The target is an antibiotic biosynthesis monooxygenase from Cupriavidus, possibly a single domain of it.

Target sequence: MHTVVRTYSGSGASELFDLLAQHKDEIEPLMREVQGLLSYTLVRGDAGGFSVTTCTDKAGTDESVKVAKTWIAEHATGISVGAPTITEGTVIVQSK

Starting nanobody, numbered sequentially along the chain: EVQLVESGGGLVQAGGSLRLSCVASGITLEDSFMAWYRQPPGNERDWVATIYRRAPLYADSVKGRFTVSRDNAKNTLYLQMNSLEPEDTATYYCWDKFNGIWGQGTLVTVSS

A model of the two together, with the target as the first chain:
Amino acid sequence: MHTVVRTYSGSGASELFDLLAQHKDEIEPLMREVQGLLSYTLVRGDAGGFSVTTCTDKAGTDESVKVAKTWIAEHATGISVGAPTITEGTVIVQSK
Amino acid sequence: EVQLVESGGGLVQAGGSLRLSCVASGITLEDSFMAWYRQPPGNERDWVATIYRRAPLYADSVKGRFTVSRDNAKNTLYLQMNSLEPEDTATYYCWDKFNGIWGQGTLVTVSS
Repeated sequence: MHTVVRTYSGSGASELFDLLAQHKDEIEPLMREVQGLLSYTLVRGDAGGFSVTTCTDKAGTDESVKVAKTWIAEHATGISVGAPTITEGTVIVQSK
Repeated sequence: EVQLVESGGGLVQAGGSLRLSCVASGITLEDSFMAWYRQPPGNERDWVATIYRRAPLYADSVKGRFTVSRDNAKNTLYLQMNSLEPEDTATYYCWDKFNGIWGQGTLVTVSS
């Protein structure tokens, strides 16, 4: 079980998360098609936000990064936002 | 090298149907993030539909009339266009979103 966190901050990040919120009904079914997806959480912060994606393995979390990058590149053409900070690892404990 | 070749365009009466094909080489469509775009004469390319695996999405102008699908065995993306209107007249392109590759396009003309 593997998790990736993508964090967006700095100029354009808040505007990016406005766009992501507007397209939640498109993003949700898209992310469900990622191989081995267990959970996907998209979180708005004060000056941007982050996503937490958990999959059965790293191949799934790597796919999720590629799908998200592709979606953002197509939809956020008028938004000047940098690449996200990526933090990832093997899940030690998950409680529901 | 990735190549996309569209076909199936032509002249059709309003209310008719066409199925467009996009044959891919150099990629496996099953794992691809694909889209259909169209360019009406004298206008910019407009988004029509997107598909990732089993998650299709449609522009409002075509929703309910057009269906995107693929045949993994033939490595072919399809656009089924029903209830065609003169406003659907355009050159239709398939687009590989992961690699940034366009096909050459296929012309669809819908007459009244």

All structures and outcomes here are computed, not measured, and may not reflect real binding.

## Design 1

Suppose only designs with better predicted binding are kept. Does the nanobody with Tyr52→Phe, Arg54→Tyr and Lys97→Tyr qualify?

Result: It doesn't. Predicted binding goes down, and the starting design remains the incumbent, the best so far.

In the binder's CDR2 loop, Tyr52 hydrogen-bonds to target Glu63 and Arg54 forms a salt bridge with target Glu33. In CDR3, Lys97 pairs with target Glu74. The edits remove the hydroxyl and both positive charges, plausibly a poor match for this acidic surface. The new design has no reliable pose.

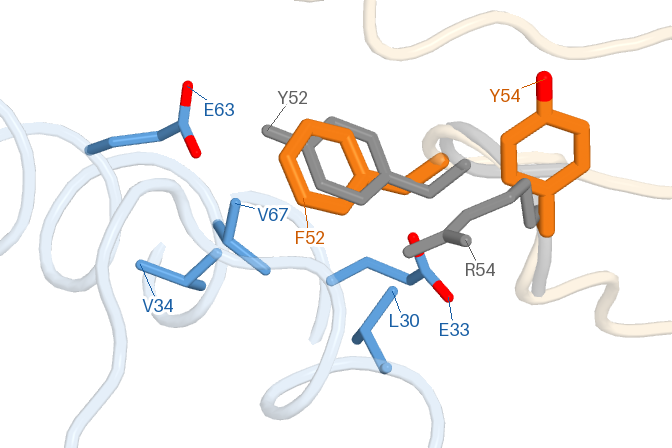
Tyr52→Phe and Arg54→Tyr near target Leu30, Glu33 and Glu63, with old side chains gray, new ones orange and target residues blue. The close-ups each come from a single predicted structure, whose polar contacts are dashed; the description keeps to bonds found in a majority of the models.

## Design 2

Could Arg53→Tyr and Phe98→Trp boost affinity for the target?

Result: No, they are predicted to reduce it sharply.

The binder's Arg53, in CDR2, hydrogen-bonds to the backbone of target Glu33 and forms a salt bridge with Glu63. Its Phe98, in CDR3, rests against target Lys66, Val67 and Thr70 on a helix. Tyrosine lacks the charge and tryptophan may be too bulky, though no dependable pose emerges to check either idea.

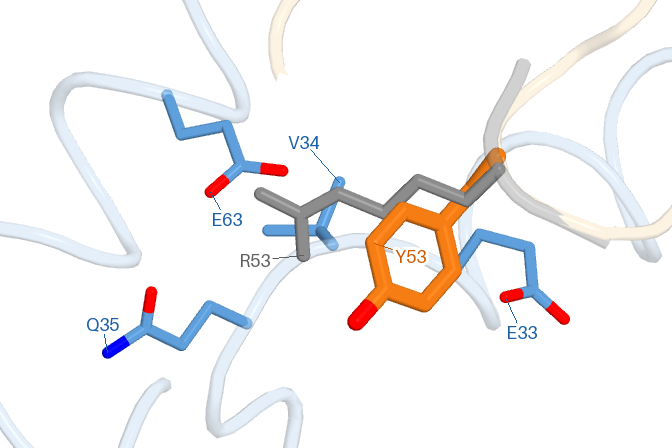
Arg53→Tyr laid onto the incumbent's pose, beside target Glu33 and Glu63.

## Design 3

Is binding worse or better with Arg54→Gly and Phe98→Leu?

Result: Much worse, by prediction.

Glycine gives up the salt bridge to target Glu33 and makes the loop more flexible. Leucine stays hydrophobic but offers the target helix less surface than a flat ring. Either could explain why the binder's placement becomes uncertain.

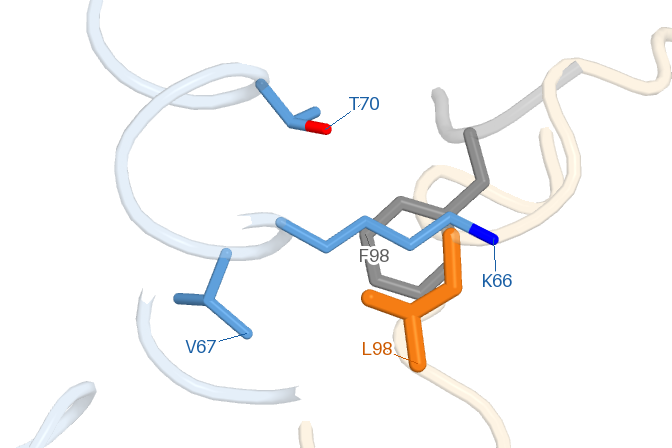
Phe98→Leu beside target Lys66, Val67 and Thr70.

## Design 4

Do Tyr52→Ile and Arg53→Asp bring stronger binding than the incumbent's?

Result: No, modelled binding weakens greatly.

Besides its hydrogen bond, the binder's Tyr52 lies against target Leu30, Glu33, Glu63 and Val67. Isoleucine has neither its reach nor its hydroxyl. Aspartate brings a negative charge to where arginine sat between two target glutamates, so repulsion is likely. No convincing pose is found.

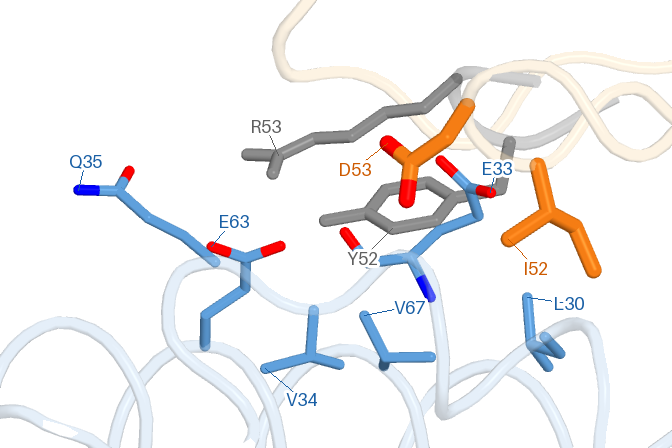
Tyr52→Ile and Arg53→Asp laid onto the incumbent's pose, near target Leu30, Glu33, Glu63 and Val67.

## Design 5

Could Phe33→Tyr and Gly100→Asp weaken the interaction?

Result: Unlikely. They are expected to strengthen it, and this design becomes the incumbent.

The binder's Tyr33, in CDR1, keeps the packing that phenylalanine had with target Leu30 and Thr70, and its Tyr52 now also reaches target Val34. Position 100, in CDR3, has no lasting contact before or after. These small differences don't reveal which edit helps.

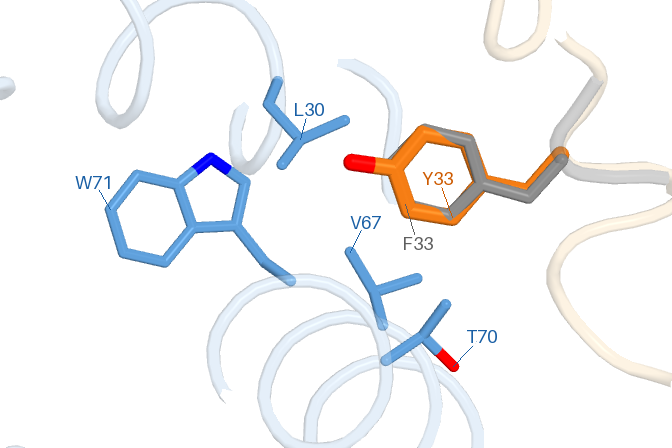
Phe33→Tyr among target Leu30, Val67, Thr70 and Trp71.

## Design 6

True or false: relative to the incumbent, Tyr33→Arg, Arg54→Lys and Phe98→Leu would favor binding.

Result: False. They are predicted to disfavor it heavily.

The binder loses the rings that cover target Leu30, Val67 and Thr70, and charged arginine seems ill suited to that largely nonpolar patch. Lysine keeps the charge facing target Glu33, though with fewer ways to hydrogen-bond. With no trustworthy pose, the edits can't be judged separately.

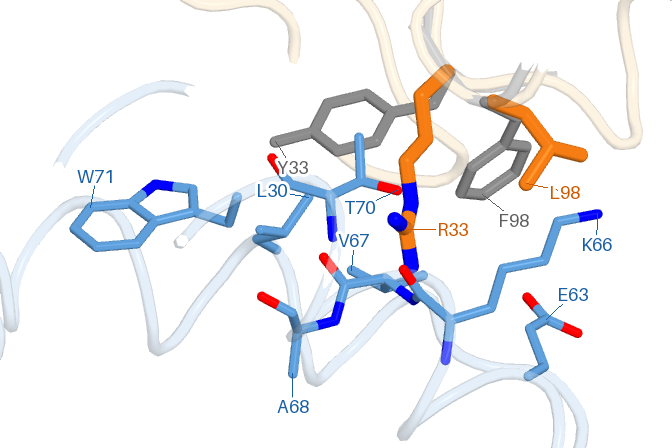
Tyr33→Arg and Phe98→Leu laid onto the incumbent's pose, near target Leu30, Lys66, Val67 and Thr70.

## Design 7

If only improvements are kept, do Arg53→Glu, Ala55→Asp and Lys97→Asn make the cut?

Result: They don't. Predicted binding falls steeply.

The binder's Ala55, in CDR2, only grazes target Pro29 and Glu33. Acids at both 53 and 55 probably repel Glu33, while the salt bridges to target Glu63 and Glu74 can no longer form. The binder finds no clear position.

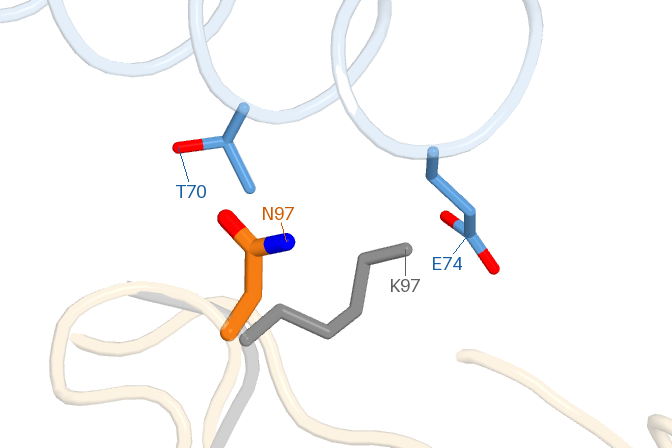
Lys97→Asn laid onto the incumbent's pose, beside target Thr70 and Glu74.

## Design 8

Could Arg53→Ile and Phe98→Leu raise affinity?

Result: No, a large drop is expected.

Isoleucine can reproduce neither arginine's hydrogen bond to the backbone of target Glu33 nor its pairing with Glu63, and the pose is unresolved. Leucine at binder position 98 again features in a weaker design, but never as the only edit.

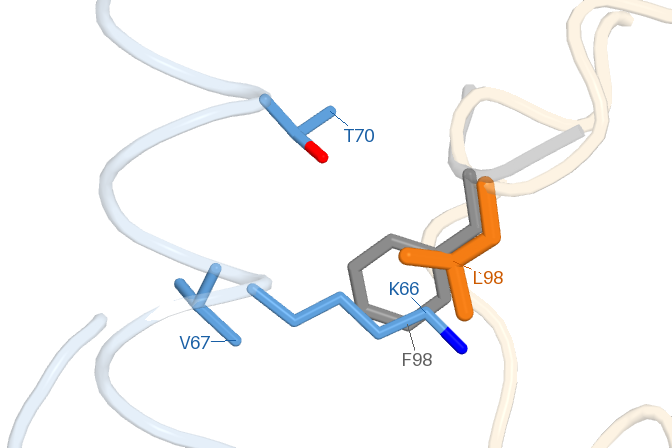
Phe98→Leu laid onto the incumbent's pose, against target Lys66, Val67 and Thr70.

## Design 9

Is binding worse or better with Arg53→Asn and Phe98→Asp?

Result: Predicted binding is far worse.

Asparagine can hydrogen-bond, but is neutral and probably too short to bridge target Glu33 and Glu63. Aspartate might attract target Lys66, yet it replaces a ring against Val67 with a charge that is costly to bury. No credible pose results.

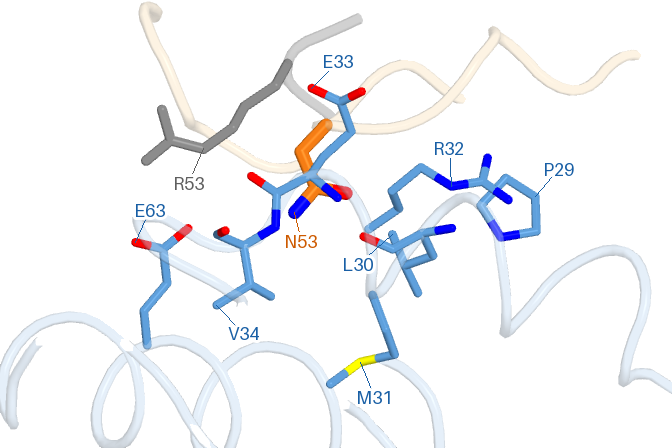
Arg53→Asn laid onto the incumbent's pose, near target Glu33, Val34 and Glu63.

## Design 10

Do Met34→Ile, Pro56→Lys and Lys97→Glu give stronger binding than the incumbent's?

Result: Yes, stronger binding is predicted, and all three edits carry forward.

The binder's Glu97 packs against target Thr70 and Glu74, trading a salt bridge for an awkward meeting of like charges. Positions 34 in CDR1 and 56 in CDR2 stay out of steady contact.

The gain may come from rearrangement. The binder's Tyr33 leaves target Leu30, settles against Val67 and Glu74, and hydrogen-bonds to Glu74, while framework Tyr37 loses its bond to that glutamate.

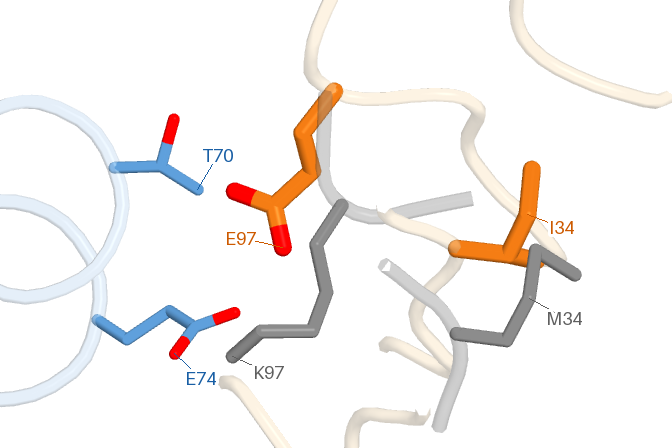
Lys97→Glu and Met34→Ile, with target Thr70 and Glu74.

## Design 11

Could Thr50→Val, Tyr52→His and Phe98→Ile weaken the interaction?

Result: Yes, they are expected to weaken it severely.

The binder's Thr50, in CDR2, now hydrogen-bonds to target Glu74. Valine has a similar shape but no hydroxyl. Histidine may fall short of target Glu63, and isoleucine removes the ring beside Lys66 and Val67. The pose becomes doubtful.

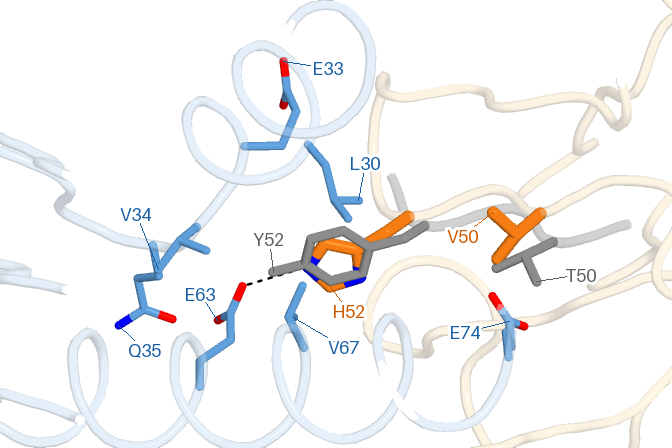
Tyr52→His and Thr50→Val near target Glu33, Glu63, Val67 and Glu74.

## Design 12

True or false: Tyr52→Met, Arg54→Gly and Phe98→Glu would favor binding over the incumbent.

Result: False. Modelled binding declines.

The binder shifts on the target. Its Met52 touches target Glu63, Lys66 and Val67, giving up tyrosine's hold on Leu30, Glu33 and Val34. Gly54 bonds through its backbone to target Glu63, with no salt bridge to Glu33. Glu98 makes no persistent contact, and Tyr33 loses its bond to target Glu74. The new contacts apparently don't repay the losses.

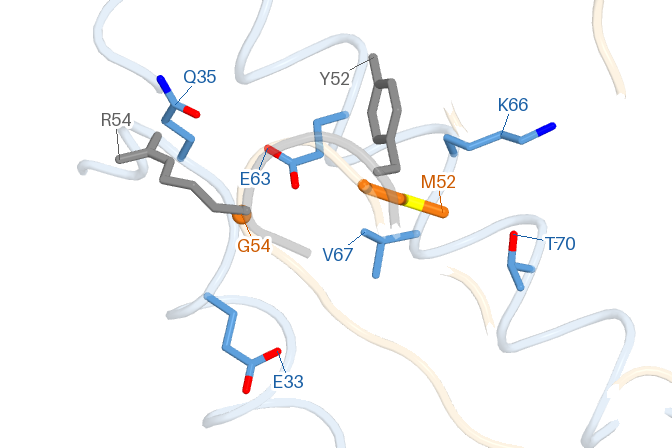
Tyr52→Met and Arg54→Gly, with the old binder laid onto the new pose, near target Glu33, Glu63, Lys66 and Val67.

## Design 13

Do Tyr52→Ile and Leu57→Ala qualify as an improvement?

Result: They don't. Computed binding drops a long way.

The binder's Leu57, in CDR2, lies against target Glu26 and Leu30. Shrinking it along with Tyr52 probably uncovers Leu30, and the hydroxyl that bonds to target Glu63 goes too. The binder cannot be placed reliably.

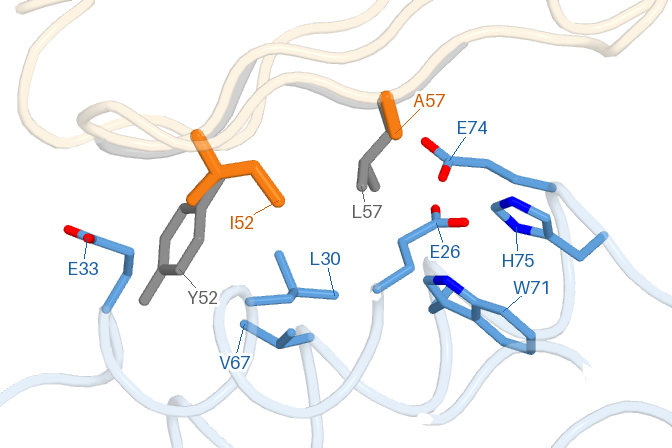
Tyr52→Ile and Leu57→Ala laid onto the incumbent's pose, near target Glu26, Leu30, Glu33 and Val67.

## Design 14

Could Ala35→Gln and Phe98→Gly boost affinity?

Result: No, predicted affinity is greatly reduced.

The binder's Ala35, in CDR1, just brushes target Glu74. Glutamine could offer a hydrogen bond there but might crowd the site. Glycine removes the whole side chain that lay against target Glu63, Lys66 and Val67. No firm pose remains.

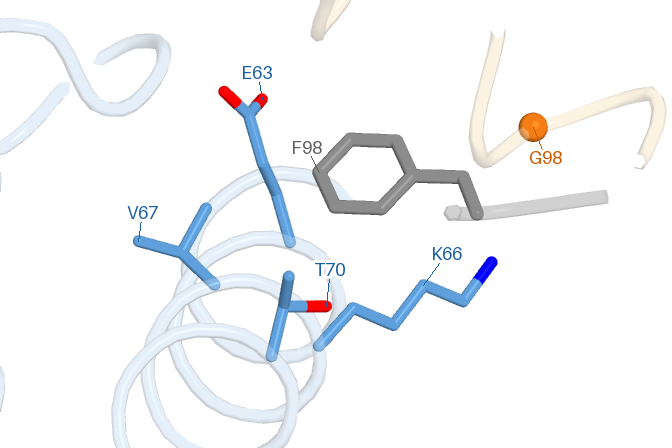
Phe98→Gly beside target Glu63, Lys66, Val67 and Thr70.

## Design 15

Is binding worse or better with Ile34→Met and Glu97→Arg?

Result: Better, by prediction, so this is the new incumbent.

The binder's Arg97 keeps the packing against target Thr70 and Glu74 and turns the like-charge encounter into a salt bridge. That plausibly outweighs the packing lost elsewhere with target Leu30, Glu63 and Val67. The restored Met34 has no steady contact, but could contribute indirectly.

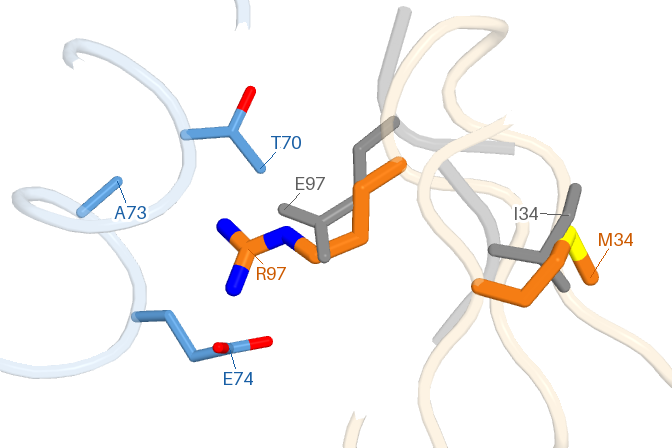
Glu97→Arg and Ile34→Met, with target Thr70, Ala73 and Glu74.

## Design 16

Do Ala35→Arg and Phe98→Gln bring stronger binding than the incumbent's?

Result: No, binding is expected to be much weaker.

Arginine complements target Glu74 in charge but may not fit where alanine did. Polar glutamine is probably a poor substitute for the ring against target Lys66 and Val67. There is no secure pose to distinguish these explanations.

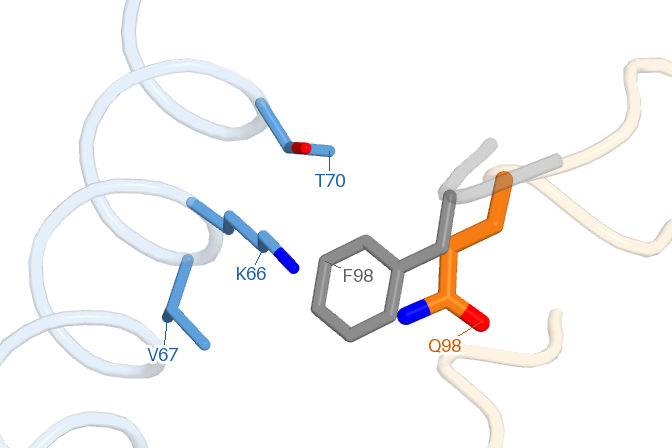
Phe98→Gln beside target Lys66, Val67 and Thr70.

## Design 17

Could Arg97→Gly and Asp100→Asn weaken the interaction?

Result: Unlikely. They are predicted to strengthen it, and both pass into the incumbent.

The binder's Gly97 only skims target Thr70, and Asn100 remains out of steady contact. The salt bridge to target Glu74 disappears, as does one between binder Lys63 and target Glu26.

In exchange, the binder's Tyr33 packs against target Val67, its Thr50 against Glu74 and its Trp95, in CDR3, against Thr70. Removing a long side chain may let these neighbors sit closer, though losing the negative charge at 100 could also help.

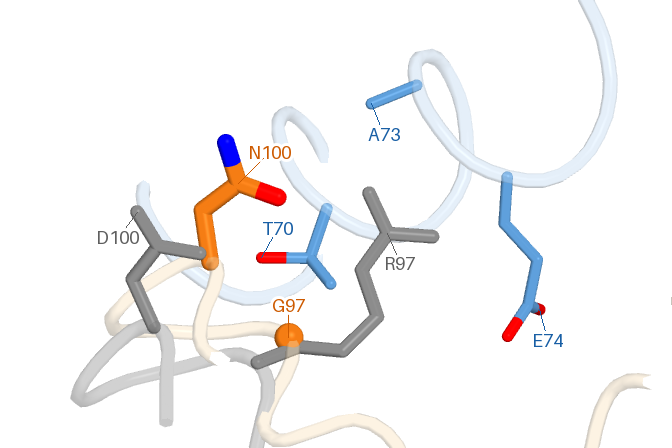
Arg97→Gly and Asp100→Asn, with target Thr70, Ala73 and Glu74.

## Design 18

True or false: relative to the incumbent, Tyr33→Phe and Gly97→Lys would favor binding.

Result: False. Predicted binding is far weaker, and the incumbent stands.

Both edits restore starting residues. The binder's Phe33 still packs against target Leu30, Val67 and Thr70 but cannot hydrogen-bond to Glu74. Lys97 regains its salt bridge to that glutamate and Tyr37 its hydrogen bond, while framework Trp47 loses its hydrogen bond to Glu74 and its packing with target Glu74 and His75. The arrangement built on Tyr33 and Trp47 appears to suit Glu74 better.

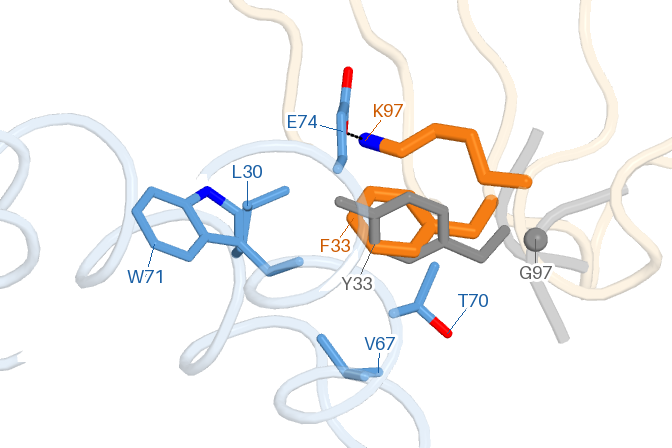
Tyr33→Phe and Gly97→Lys near target Leu30, Val67, Thr70 and Glu74.

## What this target wants

Design 17 is the best overall, with a confidently modelled interface and far better predicted binding than the start. It carries Phe33→Tyr, Pro56→Lys, Lys97→Gly and Gly100→Asn.

Final sequence: EVQLVESGGGLVQAGGSLRLSCVASGITLEDSYMAWYRQPPGNERDWVATIYRRAKLYADSVKGRFTVSRDNAKNTLYLQMNSLEPEDTATYYCWDGFNNIWGQGTLVTVSS

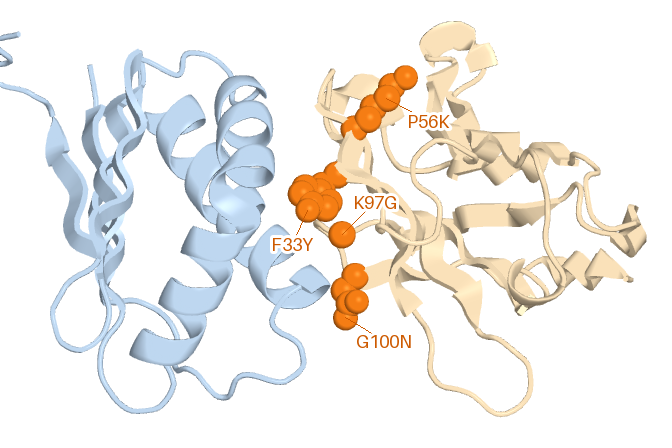
The final complex, with the target pale blue, the binder pale orange and side chains that differ from the start as orange spheres.

The predictions favor a binder that covers the target's nonpolar patch with rings and gives the surrounding glutamates suitable partners. The binder's Tyr33, Tyr52 and Phe98 together cover target Leu30, Val67 and Thr70, with Trp95 also against Thr70 and Leu57 against Glu26. Target Glu33 and Glu63 are met by the long, positive Arg53 and Arg54 and by the hydroxyl of Tyr52.

At target Glu74, the predictions favor neutral hydrogen-bond donors: the binder's Tyr33, Trp47 and Thr50. A salt bridge from position 97 is dispensable, and the best design has glycine there. The edits at 56 and 100 have no evident role in contact.

The predictions argue against replacing the binder's Tyr52, Arg53, Arg54 or Phe98, adding acids near target Glu33, or enlarging binder Ala35. Every design that did so fared worse, although each combined several edits, so the cost of any single one remains an inference.